# Side-chain swaps in a minibinder against a TonB C-terminal domain-containing protein

The binder covers a surface made of a helix face and several neighbouring strands on its target, a TonB C-terminal domain-containing protein from Phyllobacteriaceae. Nonpolar side chains gather where helix and strands meet, with polar and charged groups around them. The binder is a 68-residue minibinder.

Target sequence: MKRLLLGLAFLTAAMLPAHAAETDAEFAQRLHQHLMTVRADERVIAVARDASPSNVTVEFRLDPEGKVGKPKIVHSILSQDAQKAILAALGDLPPILLNGYVAEATYQLPLRLEYTEPVPPAAPAQ

Starting binder sequence: NNEEIYEEFLEFVADRDYFFKIIKKGKITYLIVYDEDGKPYKFRFEGPGKEAIYELYRKAYEKLKAEQ

Folding the sequences together gives this model.
């Protein structure tokens, strides 16, 4: 019966690594969803209204707290004021939980700016 | 030419809500492109200089376009 204690210790050790580290793909998806909330920022909506459709590419790194750090525009035809609005919106995003994930990476976010006028309710037939 | 490749790549990924990262480790440059579901497509190039990143953009564009 002493062998049963060794088996139990092995099982408990195997269960301890279930402490969830995100995979690179899981973190990337969560980061992408987080960044895409910038499209709801009123400043970004205003840019999209004036310049729809257009694409802008933003380069950034994450700081150790998970904040978007020193974002810059690396490709755009937008005005300087529009670029500043997009950078401000990205810079105002809350930190993302890193959960021990730290990448030595420079990210680029190609952001599609589209604006569609709200469709008014259809008039009643006749 | 390199700017045209870069612009085509950027338009392709922006239209699909992809994003990407660039990692440099010594003489190797990695480009990792994430699709809408977070699936990674990894590209690497061993070589010096800024031309490495444009080769990676070309490889990524051709591969991802073919996967549609």
């Amino acid at each position: 019966m002493k062998r049963l204690l060794l088996g139990l210790a092995f099982l408990t050790a195997a269960m301890l690594p279930a402490h969830a580290a995100e995979t690179d793909a899981e973190f990337a998806q969560r980061l992408h969803q987080h960044l895409m909330t910038v499209r709801a920022d009123e400043r970004v909506i205003a840019v999209a209204r004036d310049a729809s459709p257009s694409n802008v590419t933003v380069e950034f790194r994450l700081d150790p707290e998970g904040k978007v750090g020193k974002p810059k525009i690396v490709h755009s035809i937008l005005s300087q004021d529009a670029q500043k609005a997009i950078l401000a919106a990205l810079g105002d995003l809350p930190p993302i939980l890193l959960n021990g994930y730290v990448a030595e990476a420079t990210y680029q976010l190609p952001l599609r700016l589209e604006y569609t006028e709200p469709v008014p309710p259809a008039a009643p037939a006749q | 030419n390199n700017e045209e490749i870069y612009e085509e790549f950027l338009e392709f990924v922006a239209d699909r809500d992809y994003f990407f990262k660039i990692i440099k480790k010594g003489k190797i440059t990695y480009l990792i492109v994430y699709d809408e579901d977070g699936k990674p497509y990894k590209f690497r190039f061993e070589g010096p200089g800024k031309e490495a990143i444009y080769e990676l953009y070309r490889k990524a564009y051709e591969k991802l376009k073919a996967e549609q």

At the outset, the binder's first strand pairs with the backbone of target T106 and Q108, while its first helix lies across target N55, T57, H75 and P110. All structures and changes in binding described here are computed, and none is confirmed by measurement. Each trial makes its swaps in the best design so far, called the reference.

## Trial 1: Y to F at position 34

Binder Y34, on the second strand, hydrogen-bonds to target D24 and rests against target A28. The binder with F here is a predicted hit comparable to the reference. F34 keeps the A28 contact without the hydrogen bond, which suggests that the hydroxyl adds little. The swap is not kept.

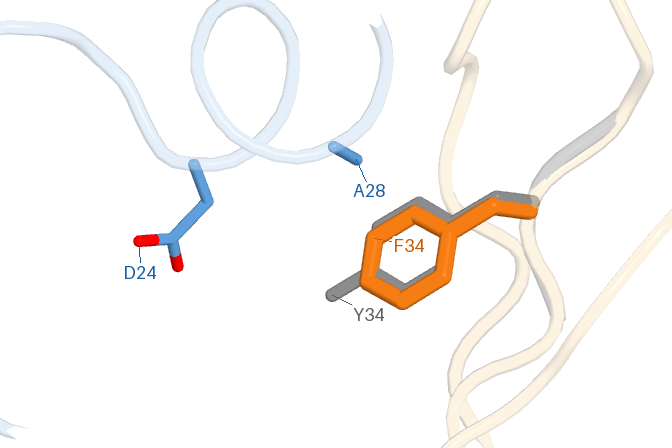
Y to F at position 34 beside target D24 and A28, with the old side chain gray, the new one orange and target residues blue. Only one of the repeated predictions is pictured each time, with dashes for its possible hydrogen bonds; the text goes by what most predictions agree on, which may be fewer bonds.

## Trial 2: D to N at position 37

Binder D37, in a loop, hydrogen-bonds through its backbone to target Q29. Against the target, the swap makes for an essentially unchanged binder in the prediction, and is set aside. N37 only grazes Q29, so neither the charge nor that bond seems essential.

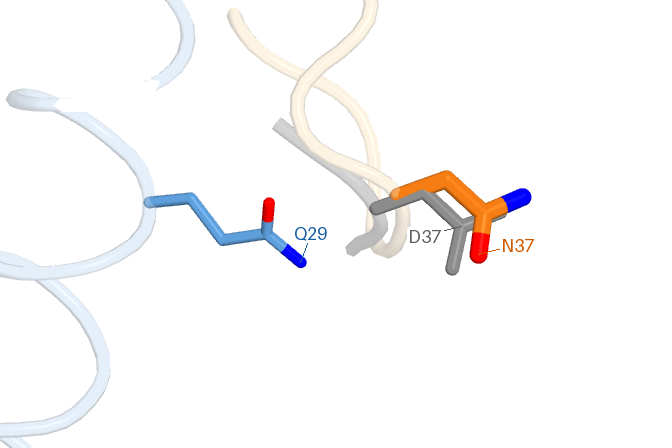
D to N at position 37, with target Q29.

## Trial 3: E to Y at position 7 and D to S at position 37

Binder E7, on the first helix, leans on target H75, and binder D37 bonds to target Q29. As modelled, the pair renders the binder no more or less sticky, and the reference stands. Y7 still meets H75, S37 hardly reaches Q29, and binder K21 loses its hydrogen bond to target Y101. The ring may simply replace the contact that glutamate provides.

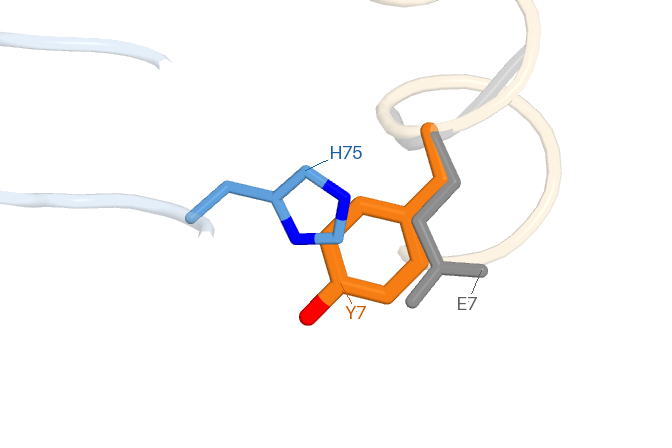
E to Y at position 7 beside target H75, with the old binder laid onto the new pose.

## Trial 4: E to N at position 36

Binder E36 is a loop residue that just brushes target Q29. Given this swap, predicted binding stays level, and E36 remains. N36 is equally peripheral, which probably explains why losing the charge matters little.

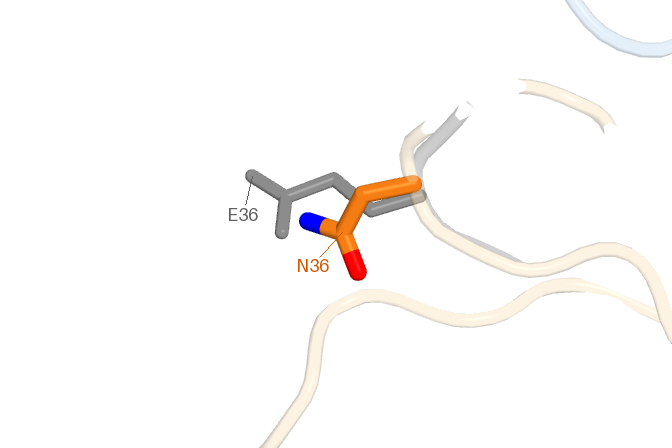
E to N at position 36, with no target residue close enough to draw.

## Trial 5: D to Y at position 37

An aromatic ring replaces the binder's loop aspartate, whose backbone bonds to target Q29. The computed result is unaltered binding, so the swap is dropped. Y37 makes only glancing contact with Q29, and its added bulk apparently finds no surface to cover.

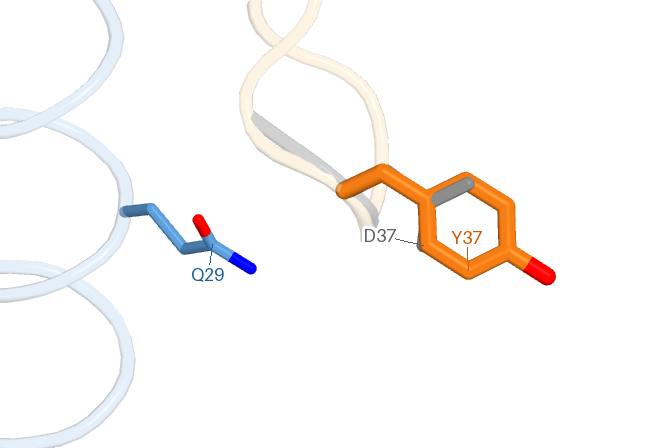
D to Y at position 37, with target Q29.

## Trial 6: I to L at position 53

Binder I53, on the second helix, has no lasting contact with the target. The binder with L here is expected to match the reference, which stays. L53 also stays clear of the target, consistent with a conservative swap away from the interface.

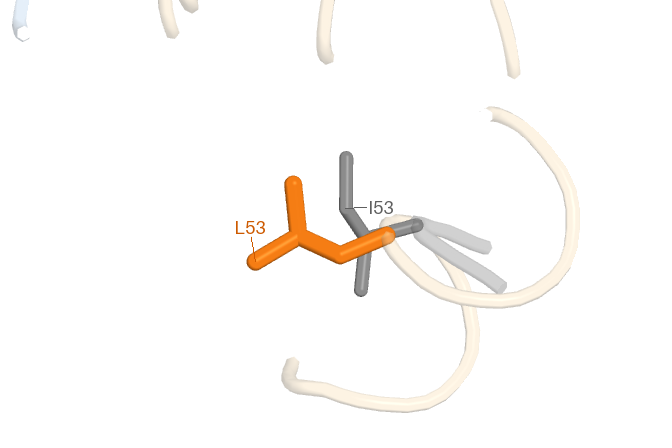
I to L at position 53, with no target residue near enough to show.

## Trial 7: K to H at position 21

Binder K21, on the first strand, forms a salt bridge with target D24, hydrogen-bonds to target Y101 and lies against target A105 and Y107. The swap makes for a binder of similar predicted strength and is not adopted. H21 retains only the A105 and Y107 contacts, while binder F19 and Y34 gain some packing. Either the polar links contribute little or the new packing offsets their loss.

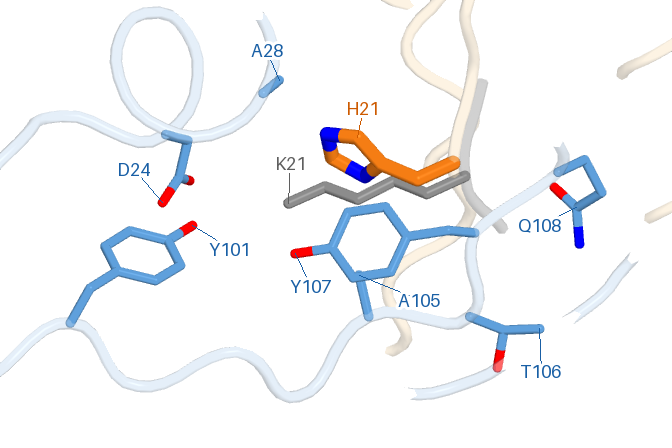
K to H at position 21, with target residues including D24, Y101, A105 and Y107.

## Trial 8: I to M at position 23 and Y to V at position 34

Binder I23, on the first strand, touches target A105, and binder Y34 engages target D24 and A28. Together the swaps render the binder far less sticky in the prediction, and both are rejected. The variant cannot be placed reliably on the target, so contacts offer no explanation. Valine may be too short to cover A28, or flexible methionine may support the strand less well, but neither swap is tested alone.

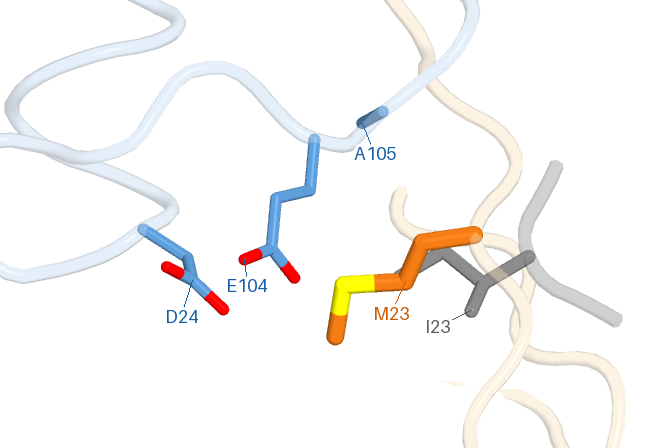
I to M at position 23, with target D24, E104 and A105.

## Trial 9: Y to F at position 34 and D to N at position 37

Binder Y34 and D37 hydrogen-bond to target D24 and Q29, respectively. With both replaced, modelled binding stays level and the reference holds. F34 rests on target A28, and N37 skims target A25 and Q29. These hydrogen bonds appear dispensable even when removed together.

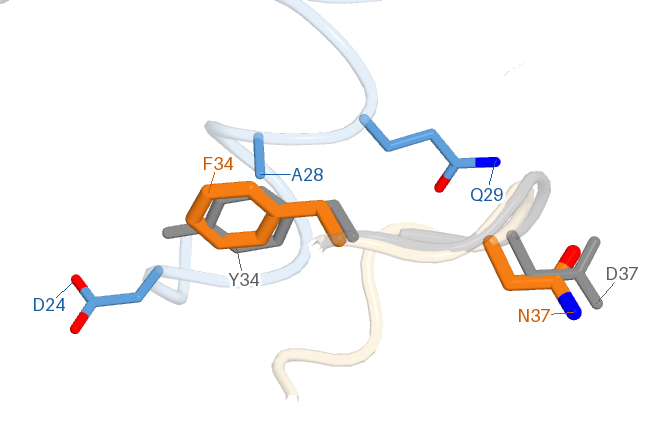
Y to F at position 34 and D to N at position 37, with target D24, A28 and Q29.

## Trial 10: F to Q at position 19 and F to T at position 20

On the binder's first strand, F19 nestles among target A28, L31, H32, Y107 and L109. Its neighbour F20 pairs with the backbone of target Q108 and covers that residue and target P110. The prediction is impaired binding, and the pair is discarded. No trustworthy pose emerges. Polar side chains plausibly suit these largely nonpolar patches poorly, though the loss cannot be assigned to either swap.

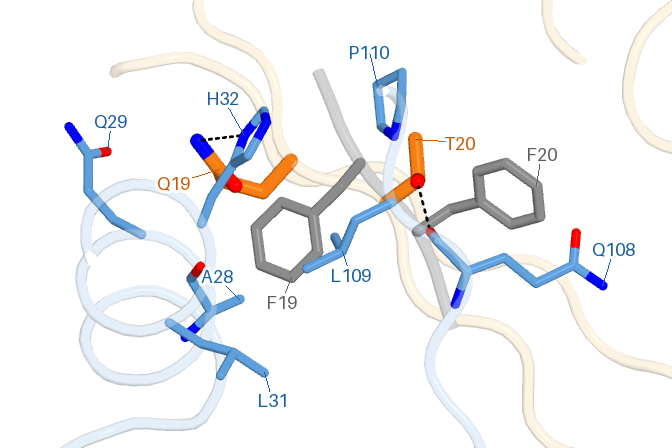
F to Q at position 19 and F to T at position 20, with target residues including A28, H32, Q108 and P110.

## Trial 11: A to R at position 14

Binder A14, on the first helix, sits against target N55 and P110. The binder with R here is computed to be a comparable hit, so A14 stays. R14 additionally reaches target L111 and R112 and hydrogen-bonds to target T57, but binder D17 loses its salt bridge to target R39. The gains and the loss may cancel.

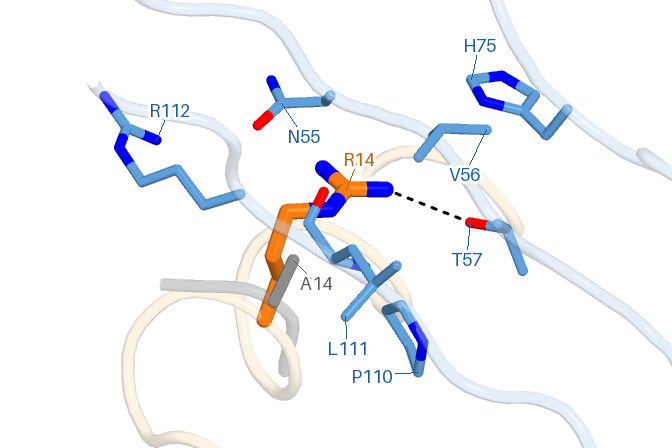
A to R at position 14, with target residues including N55, T57, P110 and R112.

## Trial 12: Y to H at position 34

A smaller, polar ring replaces the binder tyrosine that meets target D24 and A28. This makes for an unchanged binder by prediction and is not retained. H34 keeps only the A28 contact, and binder K21 loses its bond to target Y101. As with phenylalanine, covering A28 seems sufficient.

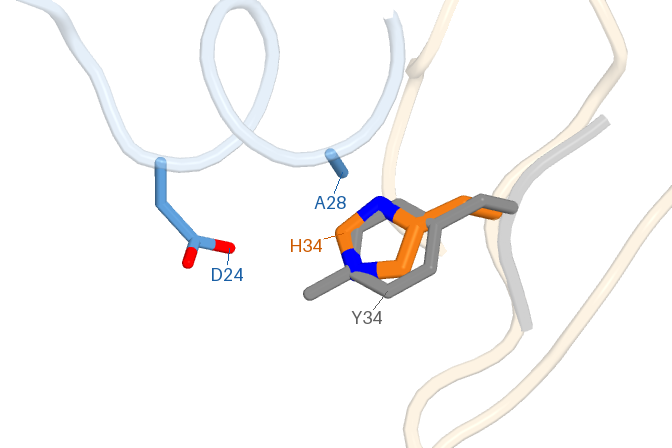
Y to H at position 34, with target D24 and A28.

## Trial 13: F to L at position 19 and G to A at position 38

Binder F19 occupies the junction of the target's helix and strand, among A28, L31, H32, Y107 and L109. Binder G38, on the third strand, scarcely reaches target A25 and Q29. These swaps render the binder far stickier in the prediction, and the variant becomes the reference.

L19 keeps the ring's contacts except L109, and A38 now presses against Q29. Binder A14 gains a backbone hydrogen bond with target R112, and binder D17 and I22 settle against target H32 and Q108, respectively. The first helix gives up some packing on target T57 and P110, along with the salt bridge from binder D15 to R112. Leucine may fit the junction more easily while alanine's methyl fills a gap, but their contributions cannot be separated.

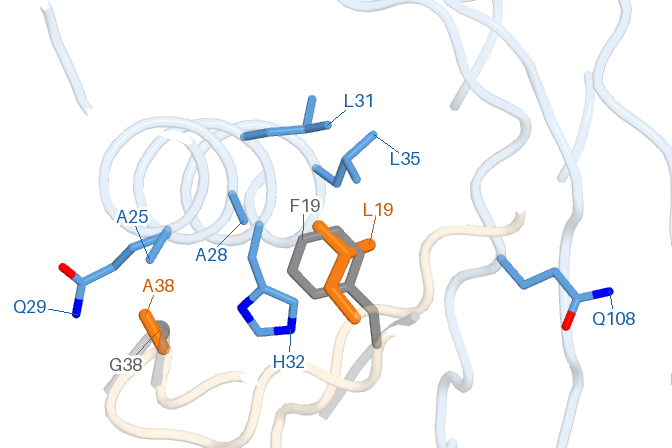
F to L at position 19 and G to A at position 38, with target residues including A28, Q29, L31 and H32.

## Trial 14: F to I at position 20

Binder F20 pairs with the backbone of target Q108 and lies over that residue and target P110. Given isoleucine, predicted binding rises, and the swap joins the reference. I20 keeps the same contacts. Binder A14 returns to P110, binder D15 regains its salt bridge to target R112, and binder D17 trades packing on target H32 for a backbone hydrogen bond. The bond between A14 and R112 disappears. Isoleucine is β-branched and favors strands, so it may steady the pairing while still covering P110.

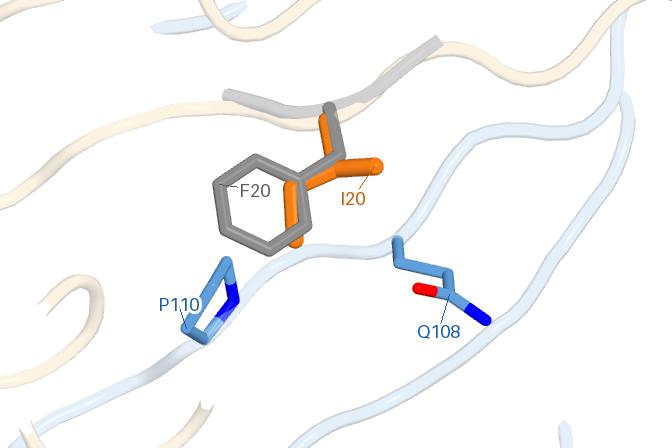
F to I at position 20, with target Q108 and P110.

## Trial 15: D to S at position 17 and I to A at position 20

Binder D17, in a loop, forms a salt bridge with target R39 and a backbone hydrogen bond to target H32. Binder I20 covers target Q108 and P110. The modelled outcome is impaired binding, so neither swap is kept. The backbone bonds survive, but the salt bridge and the packing at position 20 vanish. Either loss could be responsible, and new hydrogen bonds from binder E11 to target N55 and H75 apparently do not compensate.

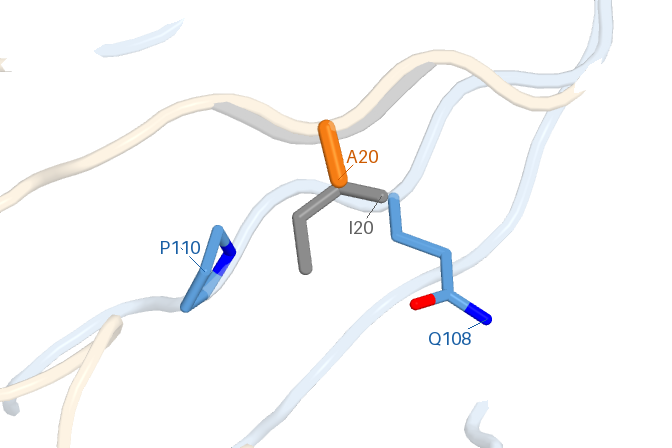
I to A at position 20, with target Q108 and P110.

## Trial 16: E to Q at position 7

Binder E7 lies against target H75. The binder with Q here is a predicted hit on a par with the reference, which is retained. Q7 keeps the contact and adds a hydrogen bond to H75, perhaps worth little because water competes for the same groups.

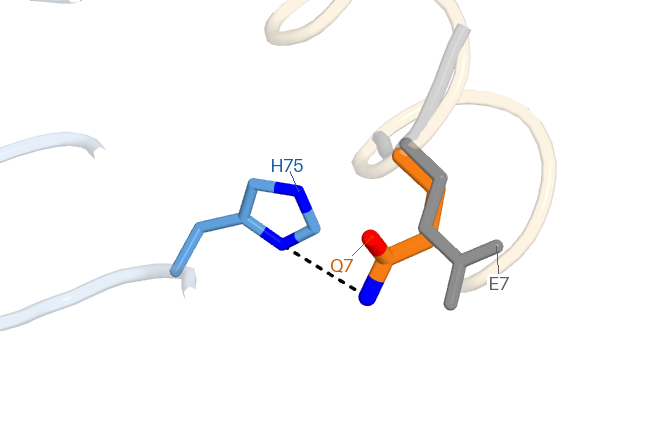
E to Q at position 7, with target H75.

## Trial 17: L to E at position 10 and Y to L at position 34

Binder L10, on the first helix, contacts target T57 and H75, while binder Y34 meets target D24 and A28. The swaps make for a binder of about the same computed strength and are not carried forward. E10 touches target N55 and hydrogen-bonds to T57, and L34 still covers A28. Binder Y6 gains contacts with target T57 and V74 as binder E7 leaves H75. New polar bonds may balance the lost packing.

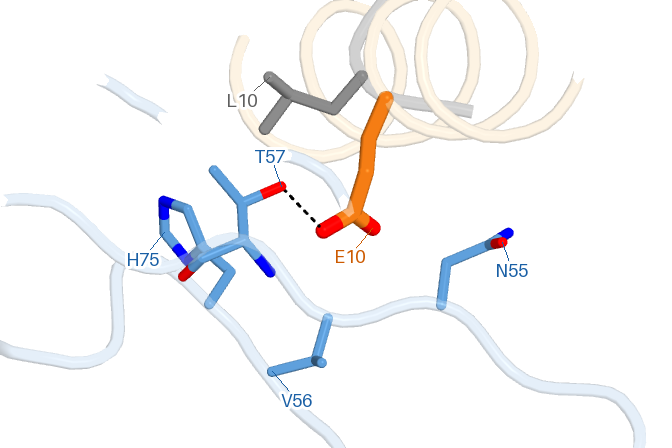
L to E at position 10, with target N55, V56, T57 and H75.

## Trial 18: Y to F at position 6

In the reference, binder Y6 on the first helix only skirts target V74 and H75. With the hydroxyl removed, expected binding stays level, and Y6 remains. F6 settles on V74 while binder I20 loses touch with target P110, possibly an even trade.

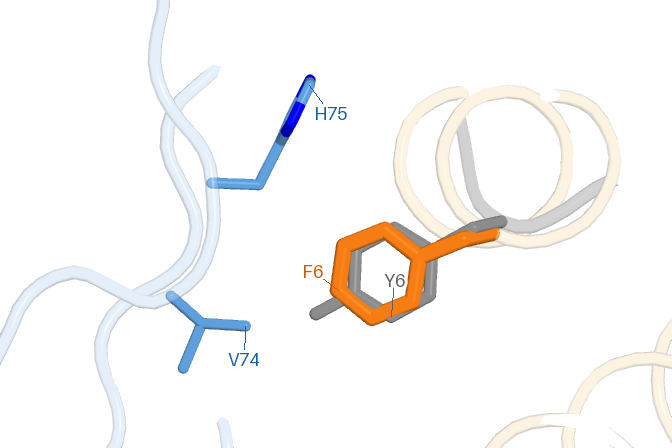
Y to F at position 6, with target V74 and H75.

## The design with L19, I20 and A38

The best design carries F to L at position 19, F to I at position 20 and G to A at position 38. It is predicted to bind far better than the start, with a confidently modelled interface.

Final binder sequence: NNEEIYEEFLEFVADRDYLIKIIKKGKITYLIVYDEDAKPYKFRFEGPGKEAIYELYRKAYEKLKAEQ

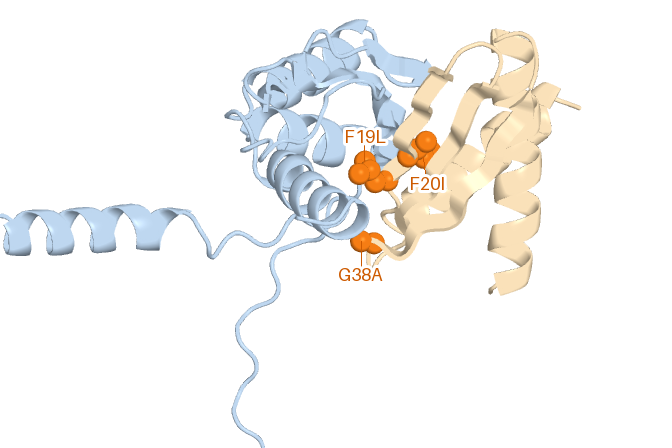
The whole final complex, with the target pale blue, the binder pale orange and the side chains that differ from the start as orange spheres.

The predictions favor a binder strand that pairs with target Q108 and T106 through positions 20 and 22 and presents nonpolar side chains on both faces. Isoleucine is preferred over phenylalanine at binder position 20, above target P110. Leucine at position 19, between the target's helix and strand, is favored in combination with alanine at 38, beside target Q29. Around this core, binder D15 and D17 pair with target R112 and R39, though neither salt bridge is tested alone.

Binder position 34 tolerates several rings or leucine against target A28, positions 7 and 37 accept varied chemistry, and extra hydrogen bonds from the first helix bring no evident predicted gain. The combinations to avoid are polar residues at 19 and 20, serine at 17 with alanine at 20, and above all methionine at 23 with valine at 34.